A nanobody for a bacterial DUF6597 protein

A tryptophan sits on one of the target's helices, offering a broad, flat ring for a binder to lean against. Around it lie phenylalanines, leucines and prolines, along with an aspartate and several arginines. The target is a bacterial DUF6597 domain-containing transcription factor, possibly just one domain of it, and the binder is a 119-residue nanobody.

Target sequence: MIRDNRVKVRFFAPPADLAPCISVLYRMEIDLPEGEVMTDYLHPEWCNLRFFARNLPRAEVADGTTIHGKRFLAAGPSSYPTRFQIGATRMWGLGLLPLGWARFIGVPAADFANTAADGEAEAAFAPFAPWCD

Starting nanobody: QVQLVESGGGLVQAGGSLRLSCAASGSIGGFFLMGWYRQAPGKQRELVATILIGRFTIYADSVKGRFTISRDNAKNTVYLQMNSLKPEDTAVYYCRHYQFKGGETYDYWGQGTQVTVSS

A model of the two together, with the target as the first chain:
Amino acid sequence: MIRDNRVKVRFFAPPADLAPCISVLYRMEIDLPEGEVMTDYLHPEWCNLRFFARNLPRAEVADGTTIHGKRFLAAGPSSYPTRFQIGATRMWGLGLLPLGWARFIGVPAADFANTAADGEAEAAFAPFAPWCD
Amino acid sequence: QVQLVESGGGLVQAGGSLRLSCAASGSIGGFFLMGWYRQAPGKQRELVATILIGRFTIYADSVKGRFTISRDNAKNTVYLQMNSLKPEDTAVYYCRHYQFKGGETYDYWGQGTQVTVSS
């Protein structure tokens, strides 16, 4: 497999106080020619909140539904990969563990299972809206 | 450049009360964690109380029922109300704000304020 050094990923451990609630913090830098996109699949995970600086992605969830042009995508528990088309951007995000969802989001996780929502449009994700900027 | 300014420390008799304040200045972002830690001479810094994103609070067992953490979002300020103080609460108290903004971690600590509880 040829490694693509146009994609750089960095992970950060959450502070110990947050470790029961947050599995990981991360940043991804995607360096592609302007107008070019890449397709990637994000593996199933309990919850992921993702923020995009520019060239906002197109995301397709398990049932074929697409969400496009959002800078804050919130995904609840997922058994299926989400297909992303992403241009050159900085993306950052965090994984929420079940306890973190209960504490910070607080609505039934099943309402967001196997899908992605506009995190700025859904009141449940308001505590994280400042991370868009 | 965020600066944390602590106030409210001092000398107090056992059984007394103090209220610590921590005001954040500079660039304001979303905070995962706002809280207080303390370090007594010869000991490691330990958690006292934190407010995790939203409204969830955590207290060290040694201060539960005596200390209360709160915040004023408009002033970007966190408070620690300390009641029924004991000599073992004597320590330097540090304010901490932690945030993840634009894909970077920022872990800010204040300079500390001395709390001394005499018997």

Every structure and binding outcome here comes from a prediction model, and none has been measured. Numbering runs straight along each chain, without an antibody scheme. All replacements are in the nanobody, and each variant is built on and compared with the current lead, initially the starting design.

Q: What does F32->D do in CDR1?

A: It is predicted to be harmless, and the current lead stays. The phenylalanine lies against target L18, I22, L25 and W131, whereas the aspartate finds no lasting partner. The binder's neighboring F31 moves onto target L18 and W131, which may explain how so much hydrophobic contact can be given up.

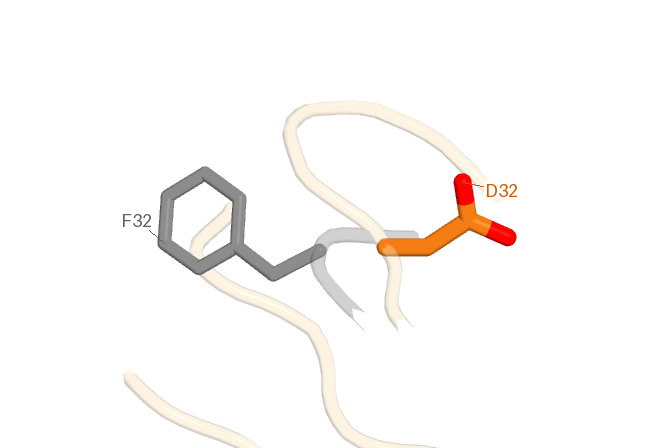
F32->D, with the old binder laid onto the new pose, the old side chain gray and the new orange; target residues, blue in close-ups, are too distant to be drawn here. In every panel, a dashed line is a polar contact in that particular model; the text follows the consensus of the predictions, so the two can differ.

Q: What about I53->P in CDR2 with G102->S in CDR3?

A: Computed binding holds level, so neither is kept. Isoleucine reaches target F104, P127, F128 and W131, while proline retains only F128. Serine preserves the backbone hydrogen bond to target R90 and adds a bond to the backbone of target D133. The changes may offset each other, or both may matter little.

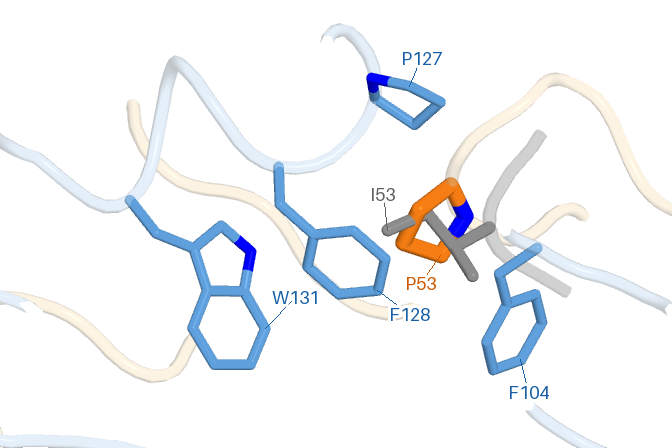
I53->P beside target F104, P127, F128 and W131.

Q: How do F32->Y and F100->Y fare together?

A: The variant underperforms in silico and is dropped. Y32 loses the phenylalanine's hydrophobic contacts. In CDR3, Y100 hydrogen-bonds to the backbone of target Y26 and G93 and stays against L25 and W92, but leaves F12 and W131. Since losing the contacts at 32 was tolerated earlier, the hydroxyl at 100 is a plausible culprit, though it is not tested alone.

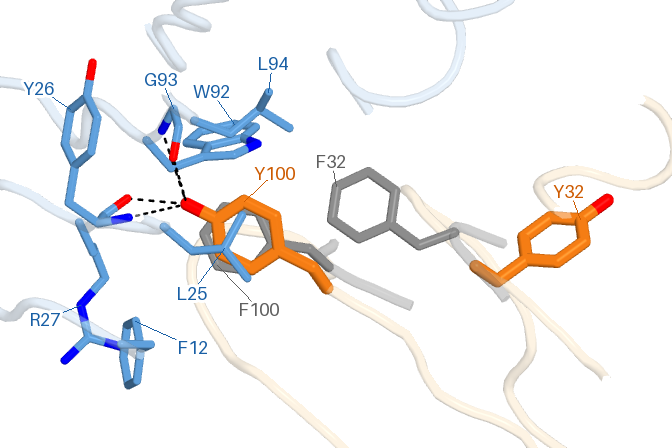
F32->Y and F100->Y, with target F12, L25, Y26, W92 and G93 among the residues drawn.

Q: What happens with I53->Y and G103->L?

A: The result is a large predicted loss, and the pair is discarded. The model cannot place this variant reliably, so there are no new contacts to read. Tyrosine may be too bulky for the isoleucine's place among target F104, P127, F128 and W131. Alternatively, leucine may distort CDR3 where the glycine's backbone bonds to target R27.

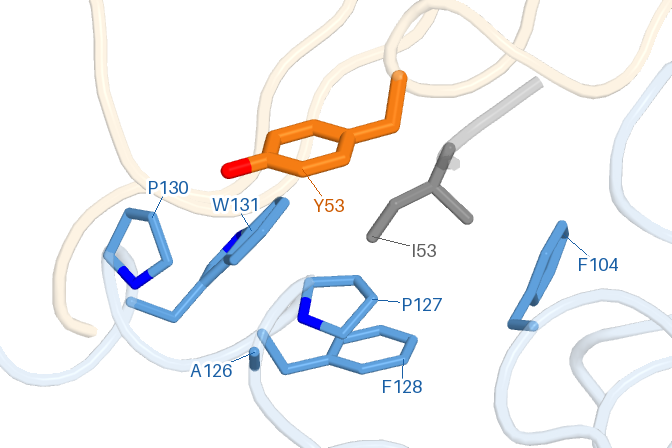
I53->Y laid onto the earlier design's pose, near target F104, P127, F128 and W131.

Q: Does F56->Y in CDR2 make a difference?

A: It is neutral by the score and is not adopted. The ring still rests against target R103, and the hydroxyl adds a hydrogen bond to it. Such a bond may gain little over the bonds both partners could make with water.

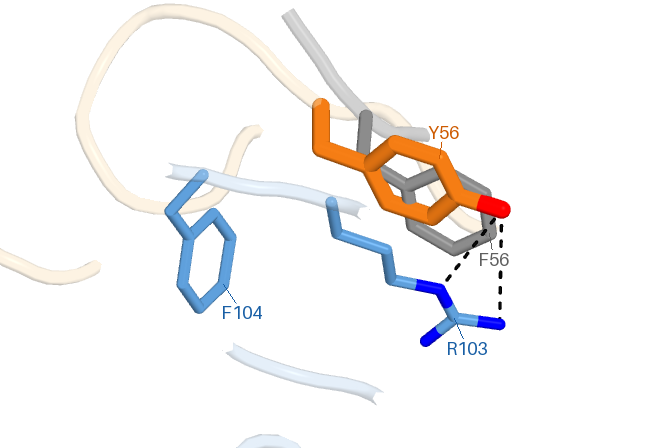
F56->Y near target R103 and F104.

Q: How does L33->Y in CDR1 do alongside I53->M?

A: Computed binding goes up, and this variant becomes the current lead. Leucine touches only target D17. Tyrosine spreads over P15, D17 and L18 and hydrogen-bonds to D17, a good match for a spot that mixes carbon surface with a carboxylate. Methionine keeps target P127, F128 and W131 but not F104.

The binder also rearranges around target D17: L47 makes contact and T50 forms a hydrogen bond, while Y37 loses its own. The tyrosine looks the likelier contributor, but this pair cannot prove it.

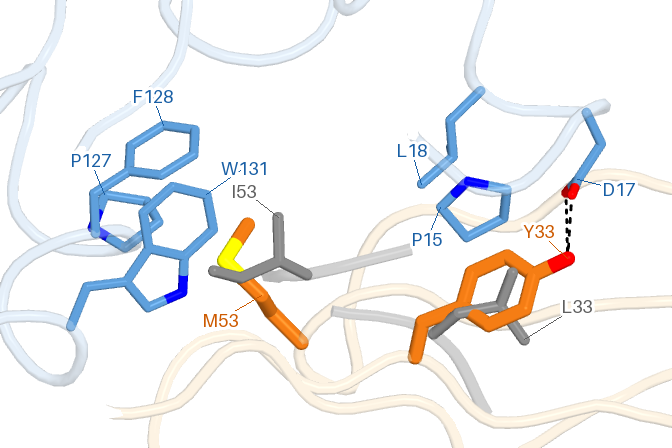
L33->Y and I53->M, with the old binder laid onto the new pose, near target P15, D17, L18, P127, F128 and W131.

Q: What comes of T57->P in CDR2 with T105->I in CDR3?

A: The pair is a predicted gain, and both are carried forward. T57 has no persistent partner, and proline only grazes target R103, so any benefit there might come from stiffening the loop. Isoleucine meets target F12, as threonine does, with a more hydrophobic surface. The contacts change too little to say which matters.

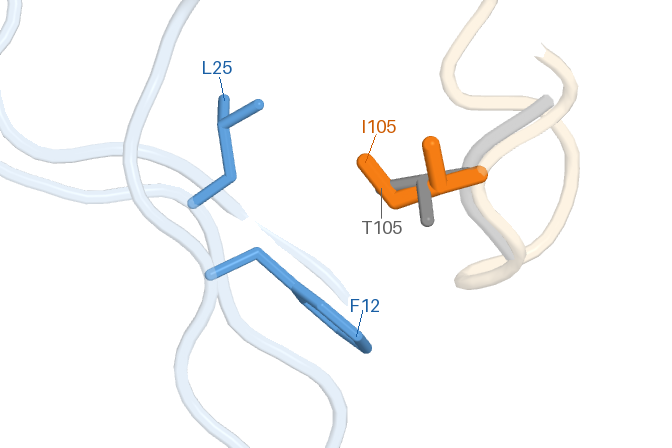
T105->I beside target F12 and L25.

Q: And P57->Q together with Y98->V?

A: This variant is inferior by the score, so the current lead stands. In CDR3, Y98 lies across target P15 and L25, and the shorter valine reaches neither. Glutamine gives up proline's faint contact with target R103, along with its rigidity. Losing the aromatic ring is the more visible explanation, but either replacement could contribute.

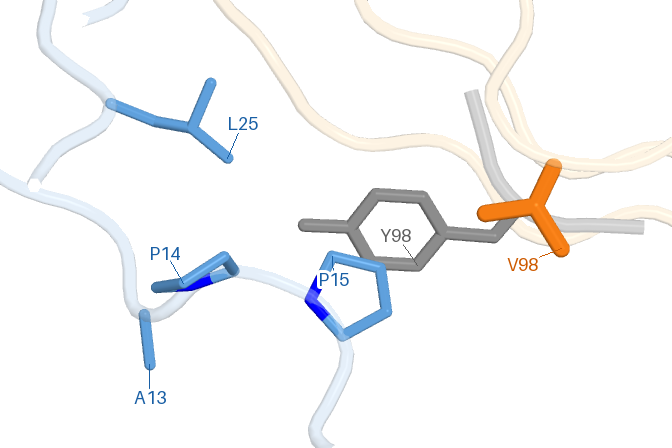
Y98->V near target A13, P14, P15 and L25.

Q: What is the effect of L52->F in CDR2 with I105->T?

A: The variant ties in silico and is set aside. Leucine touches target F104, while phenylalanine also reaches L18, I22, F128 and W131. The restored threonine still meets target F12. Either the wider contact makes up for losing isoleucine, or neither replacement counts for much.

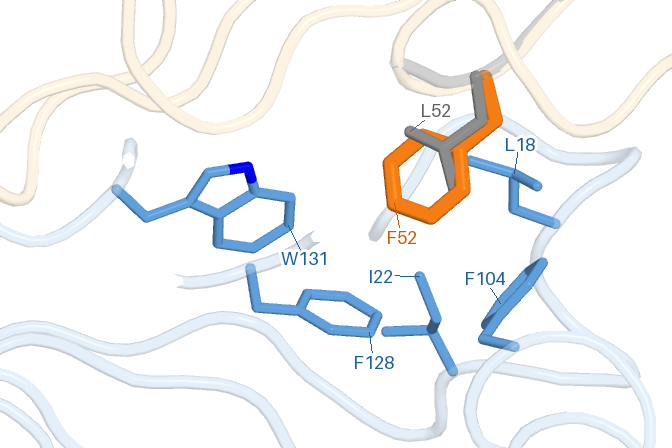
L52->F among target L18, I22, F104, F128 and W131.

Q: What does Y33->S do on its own?

A: It is predicted to be harmful, and tyrosine stays. Serine still hydrogen-bonds to target D17, but the ring's contacts with P15, D17 and L18 disappear. With only this position changed, the result suggests that a hydroxyl is not enough and that the ring's coverage matters.

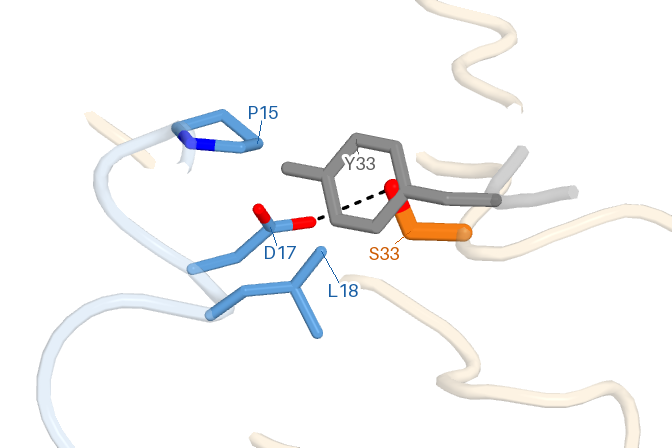
Y33->S beside target P15, D17 and L18.

Q: How does CDR2 take F56->L with I58->H?

A: Predicted binding is about the same, and neither is retained. In the current lead F56 sits against target F104, and leucine does likewise. Histidine takes over isoleucine's contact with target D17 without adding a hydrogen bond. Both positions appear to allow some variety.

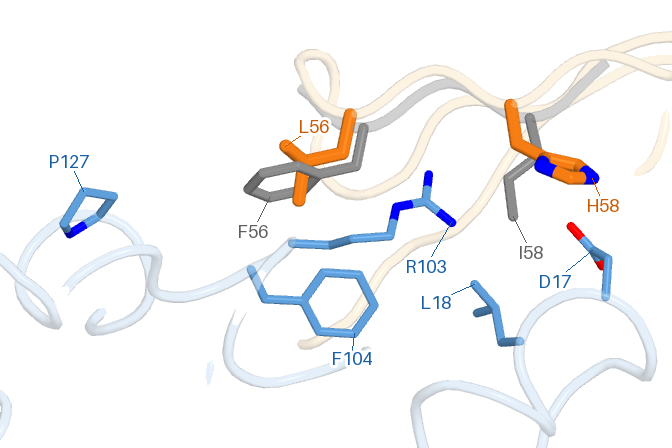
F56->L and I58->H near target D17, L18, R103, F104 and P127.

Q: What does F56->Y do in this newer background?

A: It again proves harmless in the model, leaving the current lead in place. Tyrosine keeps the contact with target F104 and now hydrogen-bonds to that residue's backbone. As before, an extra bond from this position brings no computed advantage.

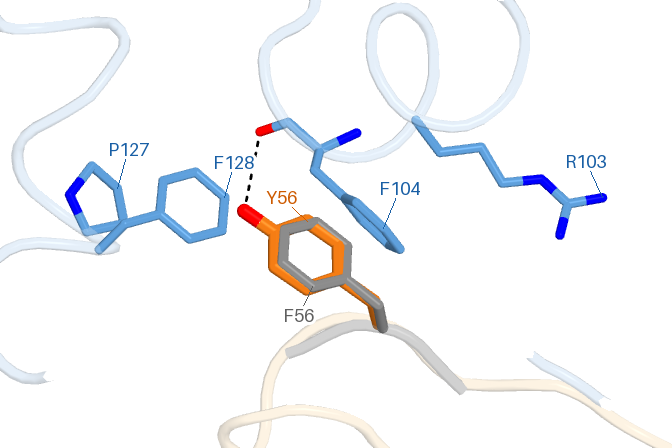
F56->Y near target R103, F104, P127 and F128.

Q: What follows from G30->W in CDR1 with G103->E?

A: Computed binding goes down, and both glycines stay. In the current lead, the backbone of G30 bonds to target W131 and that of G103 to target R27. In the variant the nanobody shifts: tryptophan lands on target F12, R27 and W92, and glutamate forms a salt bridge with target R10. Binder F31 is drawn off target L18, I22 and W131. The new contacts seem not to repay that displacement, whichever replacement causes it.

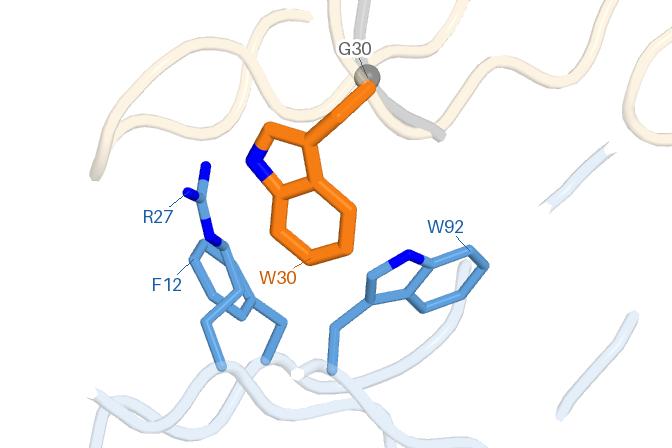
G30->W, with the old binder laid onto the new pose, beside target F12, R27 and W92.

Q: How does Y33->P fare with R55->N in CDR2?

A: The pair is a predicted loss and is not kept. Proline touches only target L18, giving up P15 and all of tyrosine's interaction with D17. Asparagine loses the arginine's contact with target P127. This agrees with the serine result at 33, although the change at 55 may share the blame.

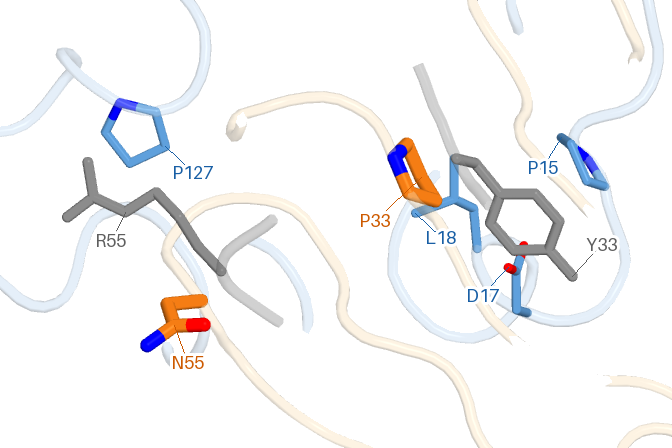
Y33->P and R55->N near target P15, D17, L18 and P127.

Q: What happens with E104->G in CDR3?

A: It outperforms the current lead in silico and takes its place. The glutamate forms salt bridges with target R27 and R90, while glycine makes no lasting contact, so the local contacts do not explain the gain. Elsewhere, binder F31 reaches target L25, L52 reaches target F128, and Y98 bonds to the backbone of target A13. Some contacts with target W131 and W92 are lost. Perhaps a more flexible CDR3 lets the interface settle better, outweighing the salt bridges.

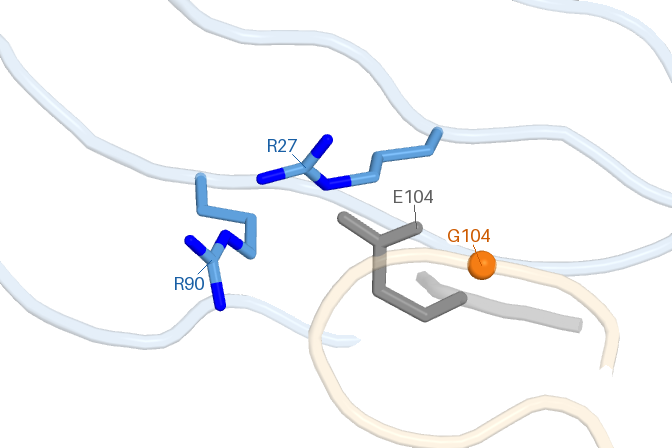
E104->G near target R27 and R90.

Q: Does I105->L change anything?

A: Computed binding is essentially unchanged, so isoleucine remains. Both side chains rest on target F12, which suggests that the exact branching matters little here.

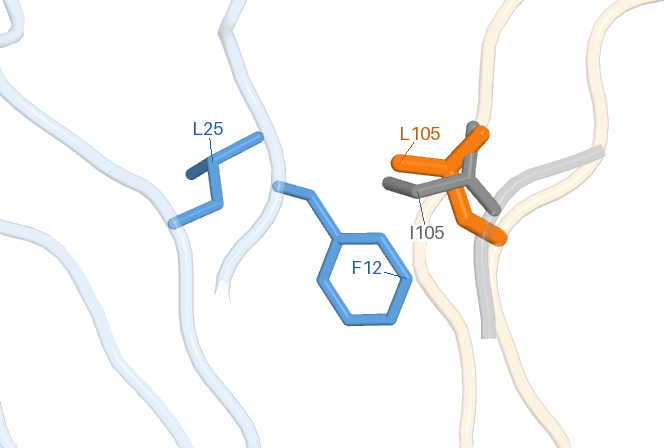
I105->L beside target F12 and L25.

The best design overall is the variant that introduced E104->G. It also carries L33->Y, I53->M, T57->P and T105->I, is far superior to the start by the score, and has a confidently predicted interface.

Final nanobody: QVQLVESGGGLVQAGGSLRLSCAASGSIGGFFYMGWYRQAPGKQRELVATILMGRFPIYADSVKGRFTISRDNAKNTVYLQMNSLKPEDTAVYYCRHYQFKGGGIYDYWGQGTQVTVSS

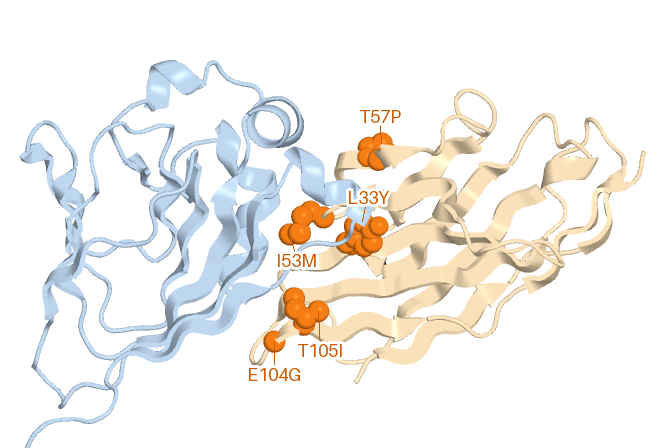
The final complex, with the target pale blue, the binder pale orange and the side chains that differ from the start as orange spheres.

So what does this target want? The predictions favor broad hydrophobic coverage, with polar groups placed at target D17. The clearest preference is for tyrosine at binder position 33, covering target P15 and L18 while bonding to D17, supported by binder L47 and T50. Aromatic rings carry much of the rest: binder F31 against target I22, L25, L94, F128 and W131, Y98 against P15 and L25, and F100 against F12, L25 and W131. The evidence for keeping Y98 and F100 comes from paired replacements, and F31 is never varied.

In CDR2, binder L52, M53, R55 and F56 together cover target F104, P127 and F128. Hydrophobic side chains suit this patch, with latitude at 52 and 56. Isoleucine or leucine serves at binder 105 against target F12, and proline at 57 is kept without being tested alone. At binder 104, the predictions favor glycine over glutamate, despite the target's nearby arginines.

They argue against shrinking Y33 and, less certainly, against shrinking Y98, adding a hydroxyl at 100, or putting tyrosine at 53 or large side chains at 30 and 103. An added hydrogen bond or salt bridge is not in itself a reason to expect tighter binding here.